# Mutating a minibinder against a Ferroplasmaceae thiosulfate sulfurtransferase

The target is thiosulfate sulfurtransferase from Ferroplasmaceae.

Target sequence: MSIMNEISRRIEAILFSSKEPVKASEIAEYLNITNAEFIKAIKEISRNYENIESSLIVGQFGNSYKIKLSEEFVPVVDPFIEKEFTEKQLAMLSYIYKMNGEAISGNLRDNFGYAYKEDLEKLKKGGMVSSRKYRNTHKYKVTTEFHRKFNINKRTLRAEEQ

Starting minibinder, 84 residues: EKDEKVLEVAEKLKKEDKEALIQLLEIYRESKKKGYSIEKLFSEIRKRFRSSLGFSKLIFSLFIIAYYLFSSPEGEKEIEEILK

The predicted pose of the binder on its target:
């Protein structure tokens, strides 16, 4: 037996299916409901997820909403997520790792071509690489998030840890 | 200067899954013979290890070692020594 009303179930379906967060006003207009009815539905969806201890939550992004994975479950799904990075981006990331914090912009250009900046920005947006100023250029290194995601050479790990 | 961080990754992979390291070296040798780019080498690794890509550390360990093999003249010799 359903414990959510039909409006809430329709909103859940929209928020689950869209690629991006959807504005409350757009959903309310589409479903011909008030903003108050929309907010009530959001609260019902969120409460039901909490009650069943779901891996899903309702994320709010300003006036927009999306159903998303709880942060706790991100590592669980990592093996099943489609390729986040291209082979060229993985090669650049591997290079930056190998350089151990000493990679500079000139090194990236020389090894990956003039268009290297597009791939580098993807790695930075993905939280895998950070930069810092160094003279008239930048130095690049892998981040703590890289180590958490791939469990490689974390300083807090024992030699035997995987 | 040697890439000791990468060699440490290879030693750990040997202890956890020696066969994966052996197969990686085989893929590299085939790629070198055929003149493959680093992107093509990485593509071949993804194809060979599709069932093993469920472990985050294993996934990137393979790519780090492969990049070392591809980019360093001593790489193949160093990995062979680890396997002995």
């Amino acid at each position: 037996m359903s414990i959510m009303n039909e409006i809430s179930r329709r909103i859940e379906a929209i928020l689950f299916s869209s690629k991006e967060p959807v504005k409350a006003s757009e959903i309310a207009e589409y479903l011909n409901i008030t903003n108050a009815e929309f907010i009530k539905a959001i609260k019902e969806i969120s409460r039901n997820y909490e009650n069943i201890e779901s891996s899903l939550i309702v994320g709010q992004f300003g006036n927009s909403y999306k159903i998303k994975l709880s942060e706790e479950f991100v590592p669980v799904v990592d093996p099943f997520i489609e390729k986040e990075f291209t082979e060229k981006q993985l090669a650049m990331l591997s290079y930056i790792y190998k350089m151990n914090g000493e990679a500079i912009s000139g090194n990236l250009r020389d090894n990956f071509g003039y268009a290297y900046k597009e791939d580098l920005e993807k790695l930075k947006k993905g939280g895998m690489v950070s930069s810092r100023k160094y003279r008239n250029t930048h130095k690049y290194k892998v981040t703590t998030e890289f180590h958490r995601k791939f469990n490689i050479n974390k300083r807090t790990l024992r030699a035997e840890e995987q | 200067e040697k890439d000791e961080k990468v060699l440490e990754v290879a030693e750990k992979l040997k202890k956890e899954d020696k066969e994966a390291l052996i197969q990686l070296l085989e893929i590299y040798r085939e790629s070198k013979k055929k003149g493959y780019s680093i992107e093509k080498l990485f593509s071949e690794i993804r194809k060979r290890f599709r069932s093993s890509l469920g472990f985050s550390k294993l996934i990137f360990s393979l790519f780090i070692i492969a990049y070392y093999l591809f980019s360093s003249p001593e790489g193949e010799k160093e990995i062979e020594e680890i396997l002995k």

Every structure here is computed, and every statement about binding rests on a prediction rather than a measurement.

## 1. Asp3→Trp

Asp3→Trp is predicted to weaken binding severely relative to the starting design, our first template. Asp3, in the binder's N-terminal loop, forms a salt bridge with target Lys98. Tryptophan gives up that charge pairing and adds bulk, either of which might matter, but the mutant cannot be placed reliably on the target.

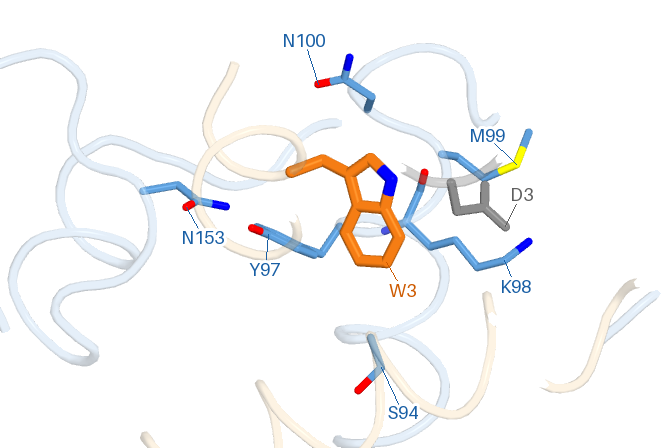
Asp3→Trp laid onto the template's pose, with the old side chain gray, the new one orange and target residues, including Tyr97, Lys98 and Asn100, blue. Dashes in these pictures mark polar contacts in a single prediction; only those that persist from model to model count as bonds in the text.

## 2. Arg50→Tyr

Arg50→Tyr is computed to be favorable, and this mutant becomes the template. Neither side chain at this helix 3 position holds a steady contact with the target, so the benefit may be indirect. Elsewhere, binder Glu4 gains a salt bridge to target Arg155, while binder Val9 and Lys47 settle against target Tyr97 and Pro75, respectively.

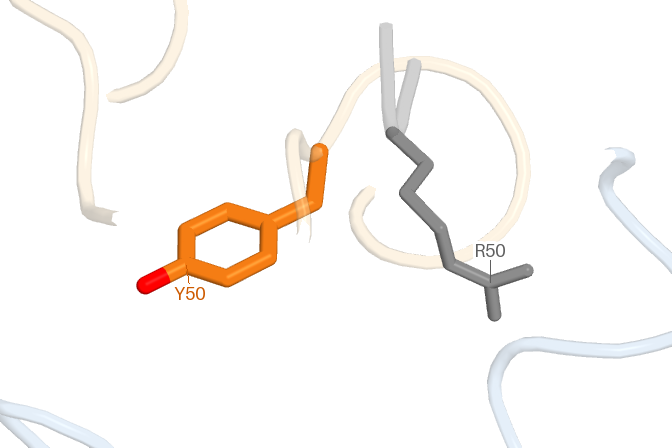
Arg50→Tyr, with the old binder laid onto the new pose and no target residue near enough to draw.

## 3. Lys2→Glu

Lys2→Glu leaves predicted binding essentially unchanged. The lysine, in the N-terminal loop, has no steady partner, whereas glutamate lies against target Lys98 and Met99. Losses elsewhere may offset this, including the bridge from binder Glu4 to target Arg155. The template keeps Lys2.

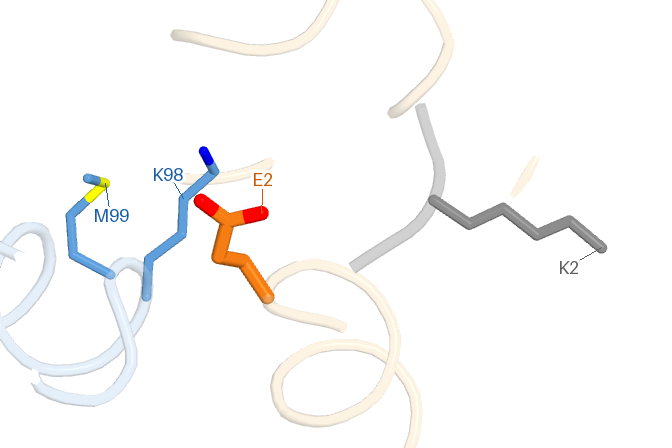
Lys2→Glu beside target Lys98 and Met99, with the old binder laid onto the new pose.

## 4. Ser52→Phe/Phe63→Val/Ile64→Asn

Ser52→Phe/Phe63→Val/Ile64→Asn is computed to be unfavorable and is dropped. In the binder's loop, Phe52 reaches target Phe16. On helix 4, the smaller Val63 only grazes target Leu90, which the phenylalanine rests against, and Asn64 stays on target Tyr97 while adding a hydrogen bond to Ser94. A polar amide may be a poor substitute for isoleucine there, but the three effects cannot be separated.

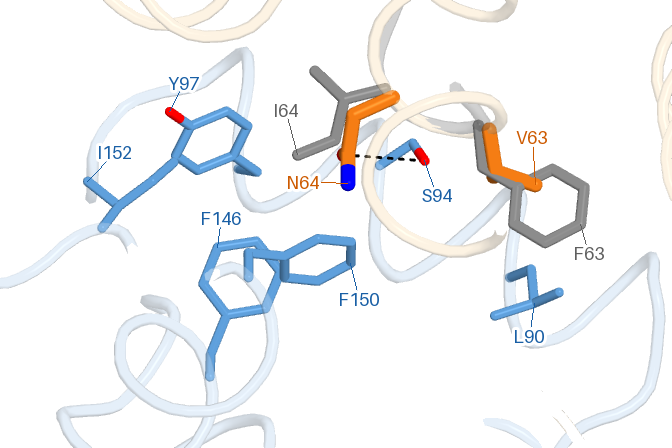
Ile64→Asn and Phe63→Val with target residues including Leu90, Ser94 and Tyr97.

## 5. Ser43→Ala/Phe49→Ser/Tyr67→Ser

Ser43→Ala/Phe49→Ser/Tyr67→Ser is predicted to weaken binding greatly, and no trustworthy complex emerges. In the template, binder Ser43 touches target Glu87, binder Phe49 makes only glancing contacts, and binder Tyr67 lies across target Ser94, Tyr95 and Lys98. Removing that broad tyrosine ring is a plausible cause, although either of the other mutations could contribute.

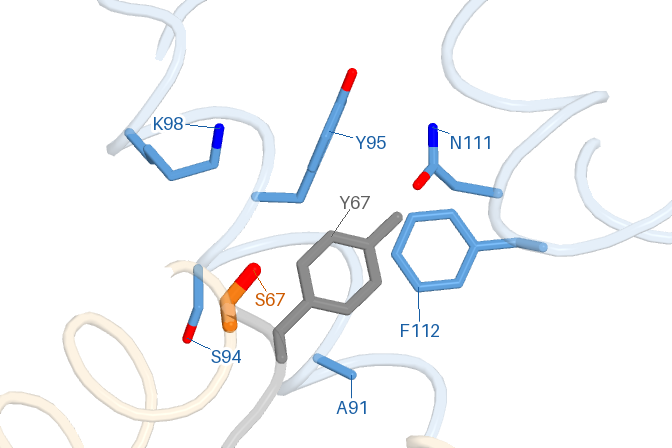
Tyr67→Ser with target residues including Ser94, Tyr95 and Lys98.

## 6. Ile64→Met

Ile64→Met is computed to be unfavorable, so isoleucine stays. Both side chains reach target Tyr97 from helix 4, but in the mutant, binder Glu4 loses its salt bridge, and binder Lys5 and Val9 lose their packing against target Asn100 and Tyr97. Hydrophobicity alone seems insufficient here: the compact, branched isoleucine may better accommodate helix 1 around the same tyrosine.

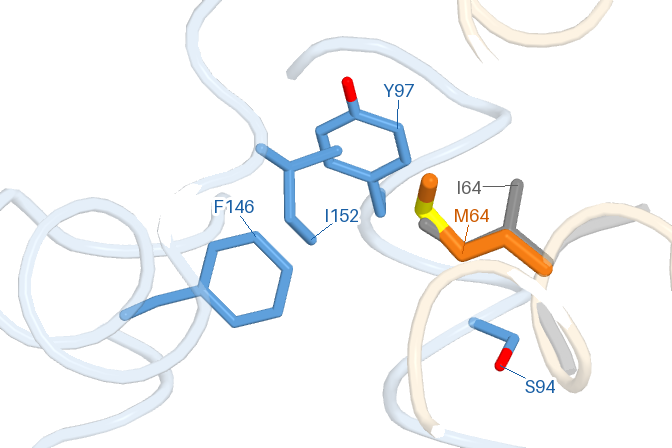
Ile64→Met among target Ser94, Tyr97, Phe146 and Ile152.

## 7. Val9→Met/Phe42→Ile/Leu53→His

With Val9→Met/Phe42→Ile/Leu53→His, binding is predicted to weaken sharply, and the binder's placement becomes uncertain. The template's Val9 touches target Tyr97, and its loop residue Leu53 only skims the surface. Its Phe42, on helix 3, covers target Glu87, Leu90 and Ala91. Isoleucine may fail to fill the ring's place, though this mutant does not isolate that mutation.

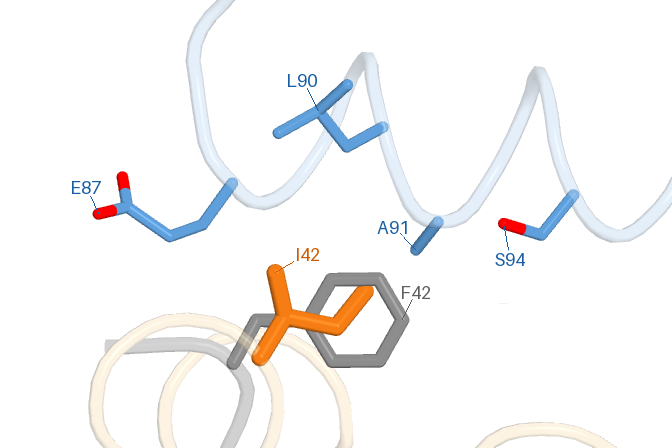
Phe42→Ile facing target Glu87, Leu90, Ala91 and Ser94.

## 8. Glu16→Thr

Glu16→Thr is computed to be neutral and is not kept. The helix 1 glutamate only brushes target Gly62 and Asn151, and threonine has no lasting contact. Other contacts come and go with no net effect, as one might expect for a position at the rim of the interface.

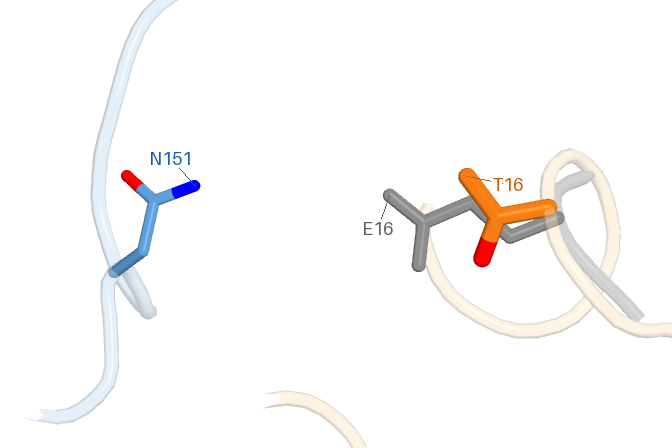
Glu16→Thr near target Asn151.

## 9. Phe60→Gly/Phe63→Val

Phe60→Gly/Phe63→Val is predicted to strengthen binding, and both helix 4 mutations enter the template. Binder Phe60 sits in a hydrophobic patch formed by target Leu90, Leu93, Phe146, Phe150 and Ile152, of which glycine just grazes Phe150. Binder Val63 keeps the contact with target Leu90. Meanwhile, binder Ile64 gains target Phe146 and binder Ser71 hydrogen-bonds to target Lys98, although some contacts from helices 1 and 3 disappear.

Trading a well-packed aromatic for glycine in a helix would usually be costly. Perhaps removing bulk lets helix 4 seat differently, bringing Ile64 onto the patch, but neither mutation is tested alone.

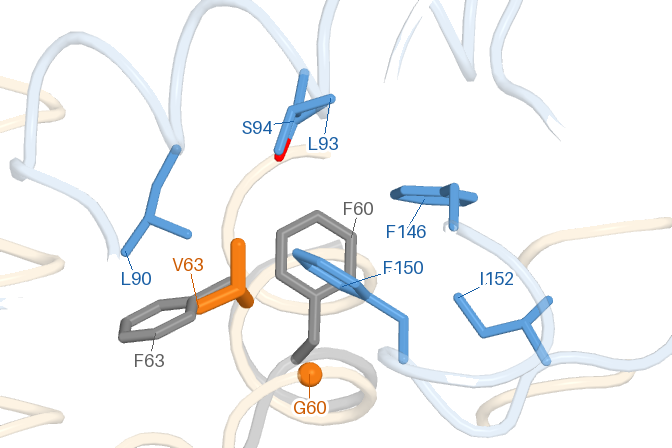
Phe60→Gly and Phe63→Val with target residues including Leu90, Phe146 and Phe150.

## 10. Ser61→Ala

Ser61→Ala is computed to be strongly unfavorable. The helix 4 serine lightly touches target Phe150 and Asn151, and alanine just as lightly touches Ile152. Alanine normally suits a helix, and these contacts do not explain so large an effect. Ser61 stays.

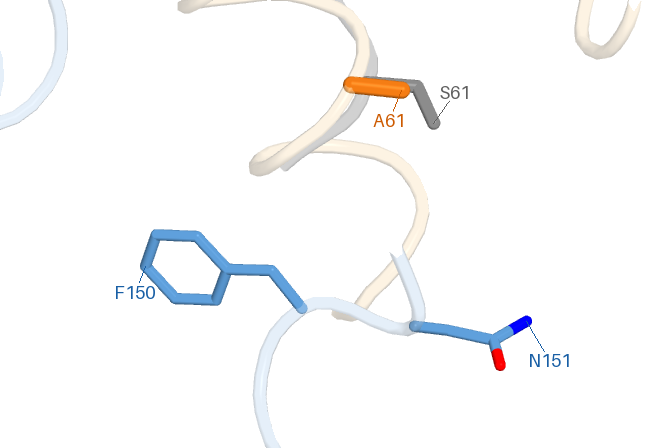
Ser61→Ala beside target Phe150 and Asn151.

## 11. Leu53→Ala/Ile64→Glu

Leu53→Ala/Ile64→Glu is predicted to weaken binding drastically, leaving no dependable pose. In this template, binder Leu53 rests on target Lys19, and binder Ile64 nestles among target Ser94, Tyr97, Phe146 and Ile152. Burying a carboxylate in that largely nonpolar site is probably expensive, and shortening the loop leucine may add to the cost.

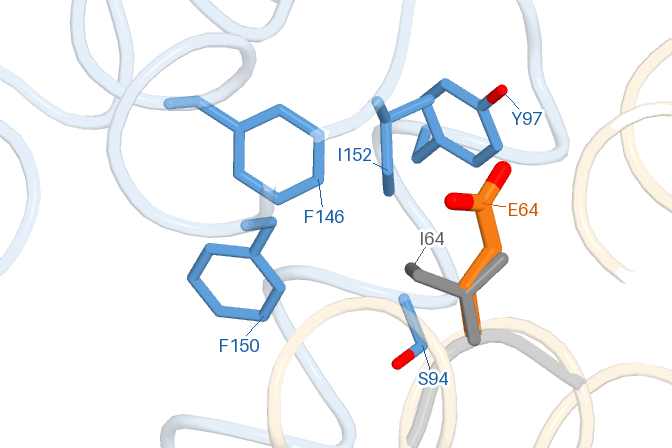
Ile64→Glu laid onto the template's pose, with target residues including Tyr97, Phe146 and Ile152.

## 12. Glu39→Leu/Phe49→Leu

The helix 3 pair Glu39→Leu/Phe49→Leu is computed to be highly unfavorable, again without a reliable complex. Binder Glu39 lies against target Glu87 and Lys88, a charged surface that may suit leucine poorly. Binder Phe49 scarcely reaches target Lys68, though it could support the binder's own fold. Either mutation might be responsible.

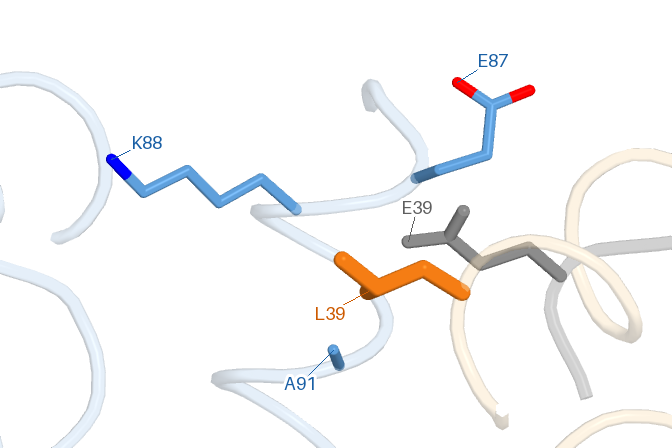
Glu39→Leu next to target Glu87, Lys88 and Ala91.

## 13. Phe42→Trp

Phe42→Trp is predicted to weaken binding by a wide margin. The mutant has no convincing placement, so I can only infer that the larger indole does not fit where phenylalanine meets target Glu87, Leu90 and Ala91. This time position 42 changes alone, and keeping an aromatic ring is not enough.

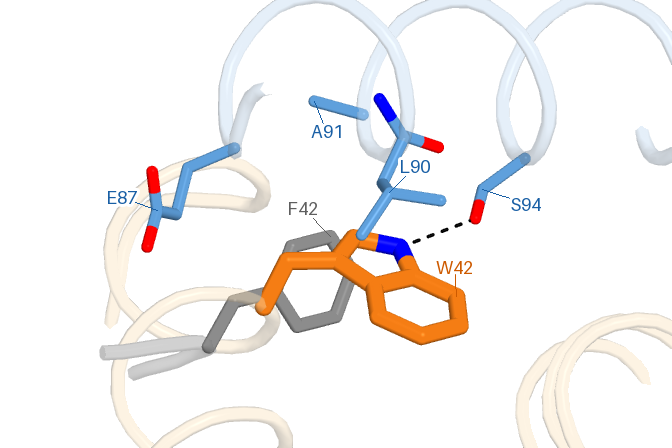
Phe42→Trp with target Glu87, Leu90, Ala91 and Ser94.

## 14. Ser52→Lys

Ser52→Lys is computed to be favorable and is carried forward. Neither residue, in the loop between helices 3 and 4, engages the target steadily. Binder Ser71 loses its hydrogen bond to target Lys98, and binder Lys57 approaches the like-charged target Arg148, so the contacts offer no explanation for the gain.

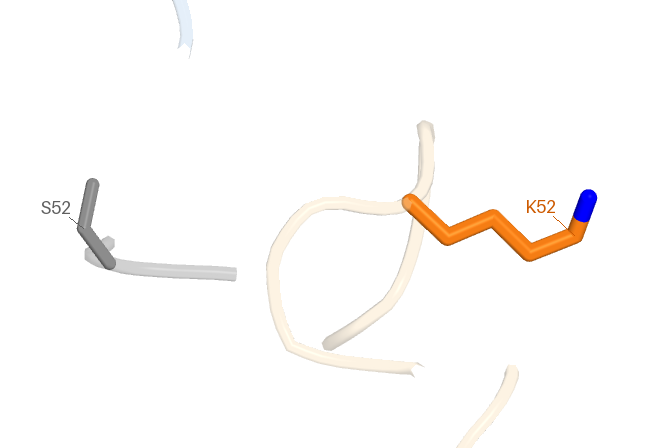
Ser52→Lys, with the old binder laid onto the new pose and no target residue within drawing range.

## 15. Glu8→Ser

Glu8→Ser makes no appreciable difference to predicted binding, and the template stands. The helix 1 glutamate forms a salt bridge with target Arg155, whereas serine touches target Thr156 and hydrogen-bonds to the backbone of Leu157. Binder Lys5 also loses its contact with Arg155. One set of polar interactions appears to replace another of similar worth.

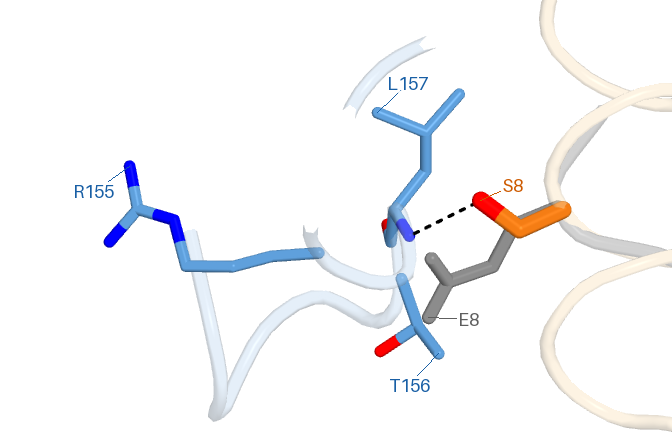
Glu8→Ser near target Arg155, Thr156 and Leu157, with the old binder laid onto the new pose.

## 16. Lys5→Arg/Glu8→Ser/Lys47→Leu

Lys5→Arg/Glu8→Ser/Lys47→Leu is predicted to strengthen binding, and all three mutations join the template. On helix 1, Arg5 keeps the lysine's packing and backbone hydrogen bond with target Tyr97. It leaves target Arg155 and adds hydrogen bonds to the Lys98 backbone and to Asn100, as suits a guanidinium group with several donors. On helix 3, Leu47 makes a hydrophobic contact with target Val74, which the lysine hardly reaches.

Elsewhere, binder Leu53 gains target Glu20, and binder Ser71 recovers its bond to target Lys98. Ser8 makes only faint contacts and is neutral alone, so the gain probably involves Arg5, Leu47 or both.

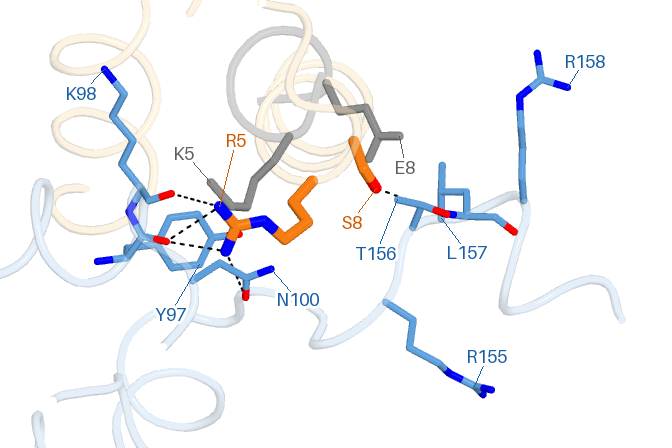
Lys5→Arg and Glu8→Ser with target residues including Tyr97, Lys98, Asn100 and Arg155.

## 17. Lys12→Gln

Lys12→Gln is computed to be unfavorable. From helix 1, the lysine hydrogen-bonds to both the backbone and the side chain of target Asn151, while glutamine keeps only the backbone bond. The longer, charged donor seems better able to span the two, and it stays.

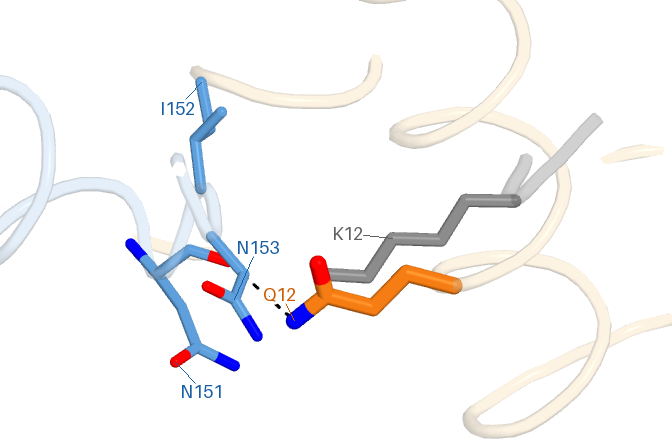
Lys12→Gln beside target Asn151, Ile152 and Asn153.

## 18. Arg46→Lys

Arg46→Lys is computed to be about neutral and is not adopted. Both helix 3 side chains form a salt bridge with target Glu87 and a hydrogen bond to the backbone of Phe85. Lysine avoids the arginine's close approach to the like-charged target Lys83, but other helix 3 residues lose their packing against target Ala91 and Val74. These effects may cancel.

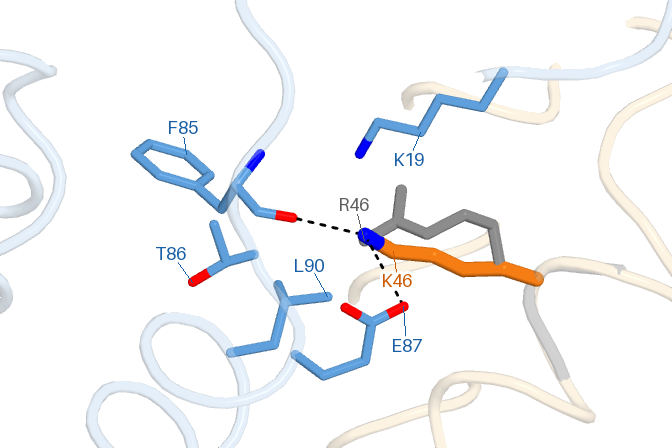
Arg46→Lys with target residues including Phe85 and Glu87, the old binder laid onto the new pose.

## The best design and what the predictions favor

The best design is mutant 16, which carries Lys5→Arg/Glu8→Ser/Lys47→Leu/Arg50→Tyr/Ser52→Lys/Phe60→Gly/Phe63→Val. It is predicted to bind far better than the starting design, with a confidently modelled interface.

Final sequence: EKDERVLSVAEKLKKEDKEALIQLLEIYRESKKKGYSIEKLFSEIRLRFYSKLGFSKLIGSLVIIAYYLFSSPEGEKEIEEILK

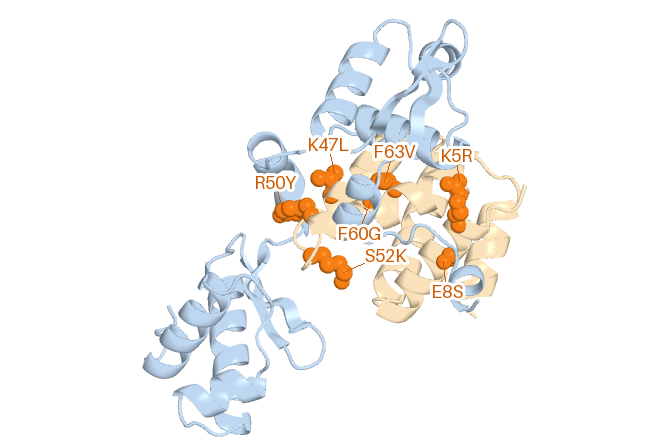
The final complex, with the target pale blue, the binder pale orange and side chains that differ from the start as orange spheres.

The predictions favor a binder that grips the target helix running from Glu87 to Lys98. On binder helix 3, that means phenylalanine at 42 over target Leu90 and Ala91, and a positive side chain at 46, arginine or lysine, for target Glu87 and the Phe85 backbone. Binder Leu47 and Tyr50 extend the packing to target Val74 in the final model.

On helix 4, they favor isoleucine at 64 against target Tyr97 and Phe146, with binder Tyr67 across target Ser94, Tyr95 and Lys98. Glycine at 60 and valine at 63, taken together, are preferred to two phenylalanines. On helix 1, long cationic donors suit the target's polar groups: Arg5 for Asn100 and the nearby backbone, and Lys12 for Asn151. Binder Ser61 and Lys52 are also favored, for reasons the contacts do not reveal.

The predictions argue directly against tryptophan at binder positions 3 and 42, glutamine at 12, alanine at 61 and methionine at 64. Polar residues at 64 and loss of the rings at 42, 49 or 67 also look worth avoiding, although that evidence comes only from combined mutations.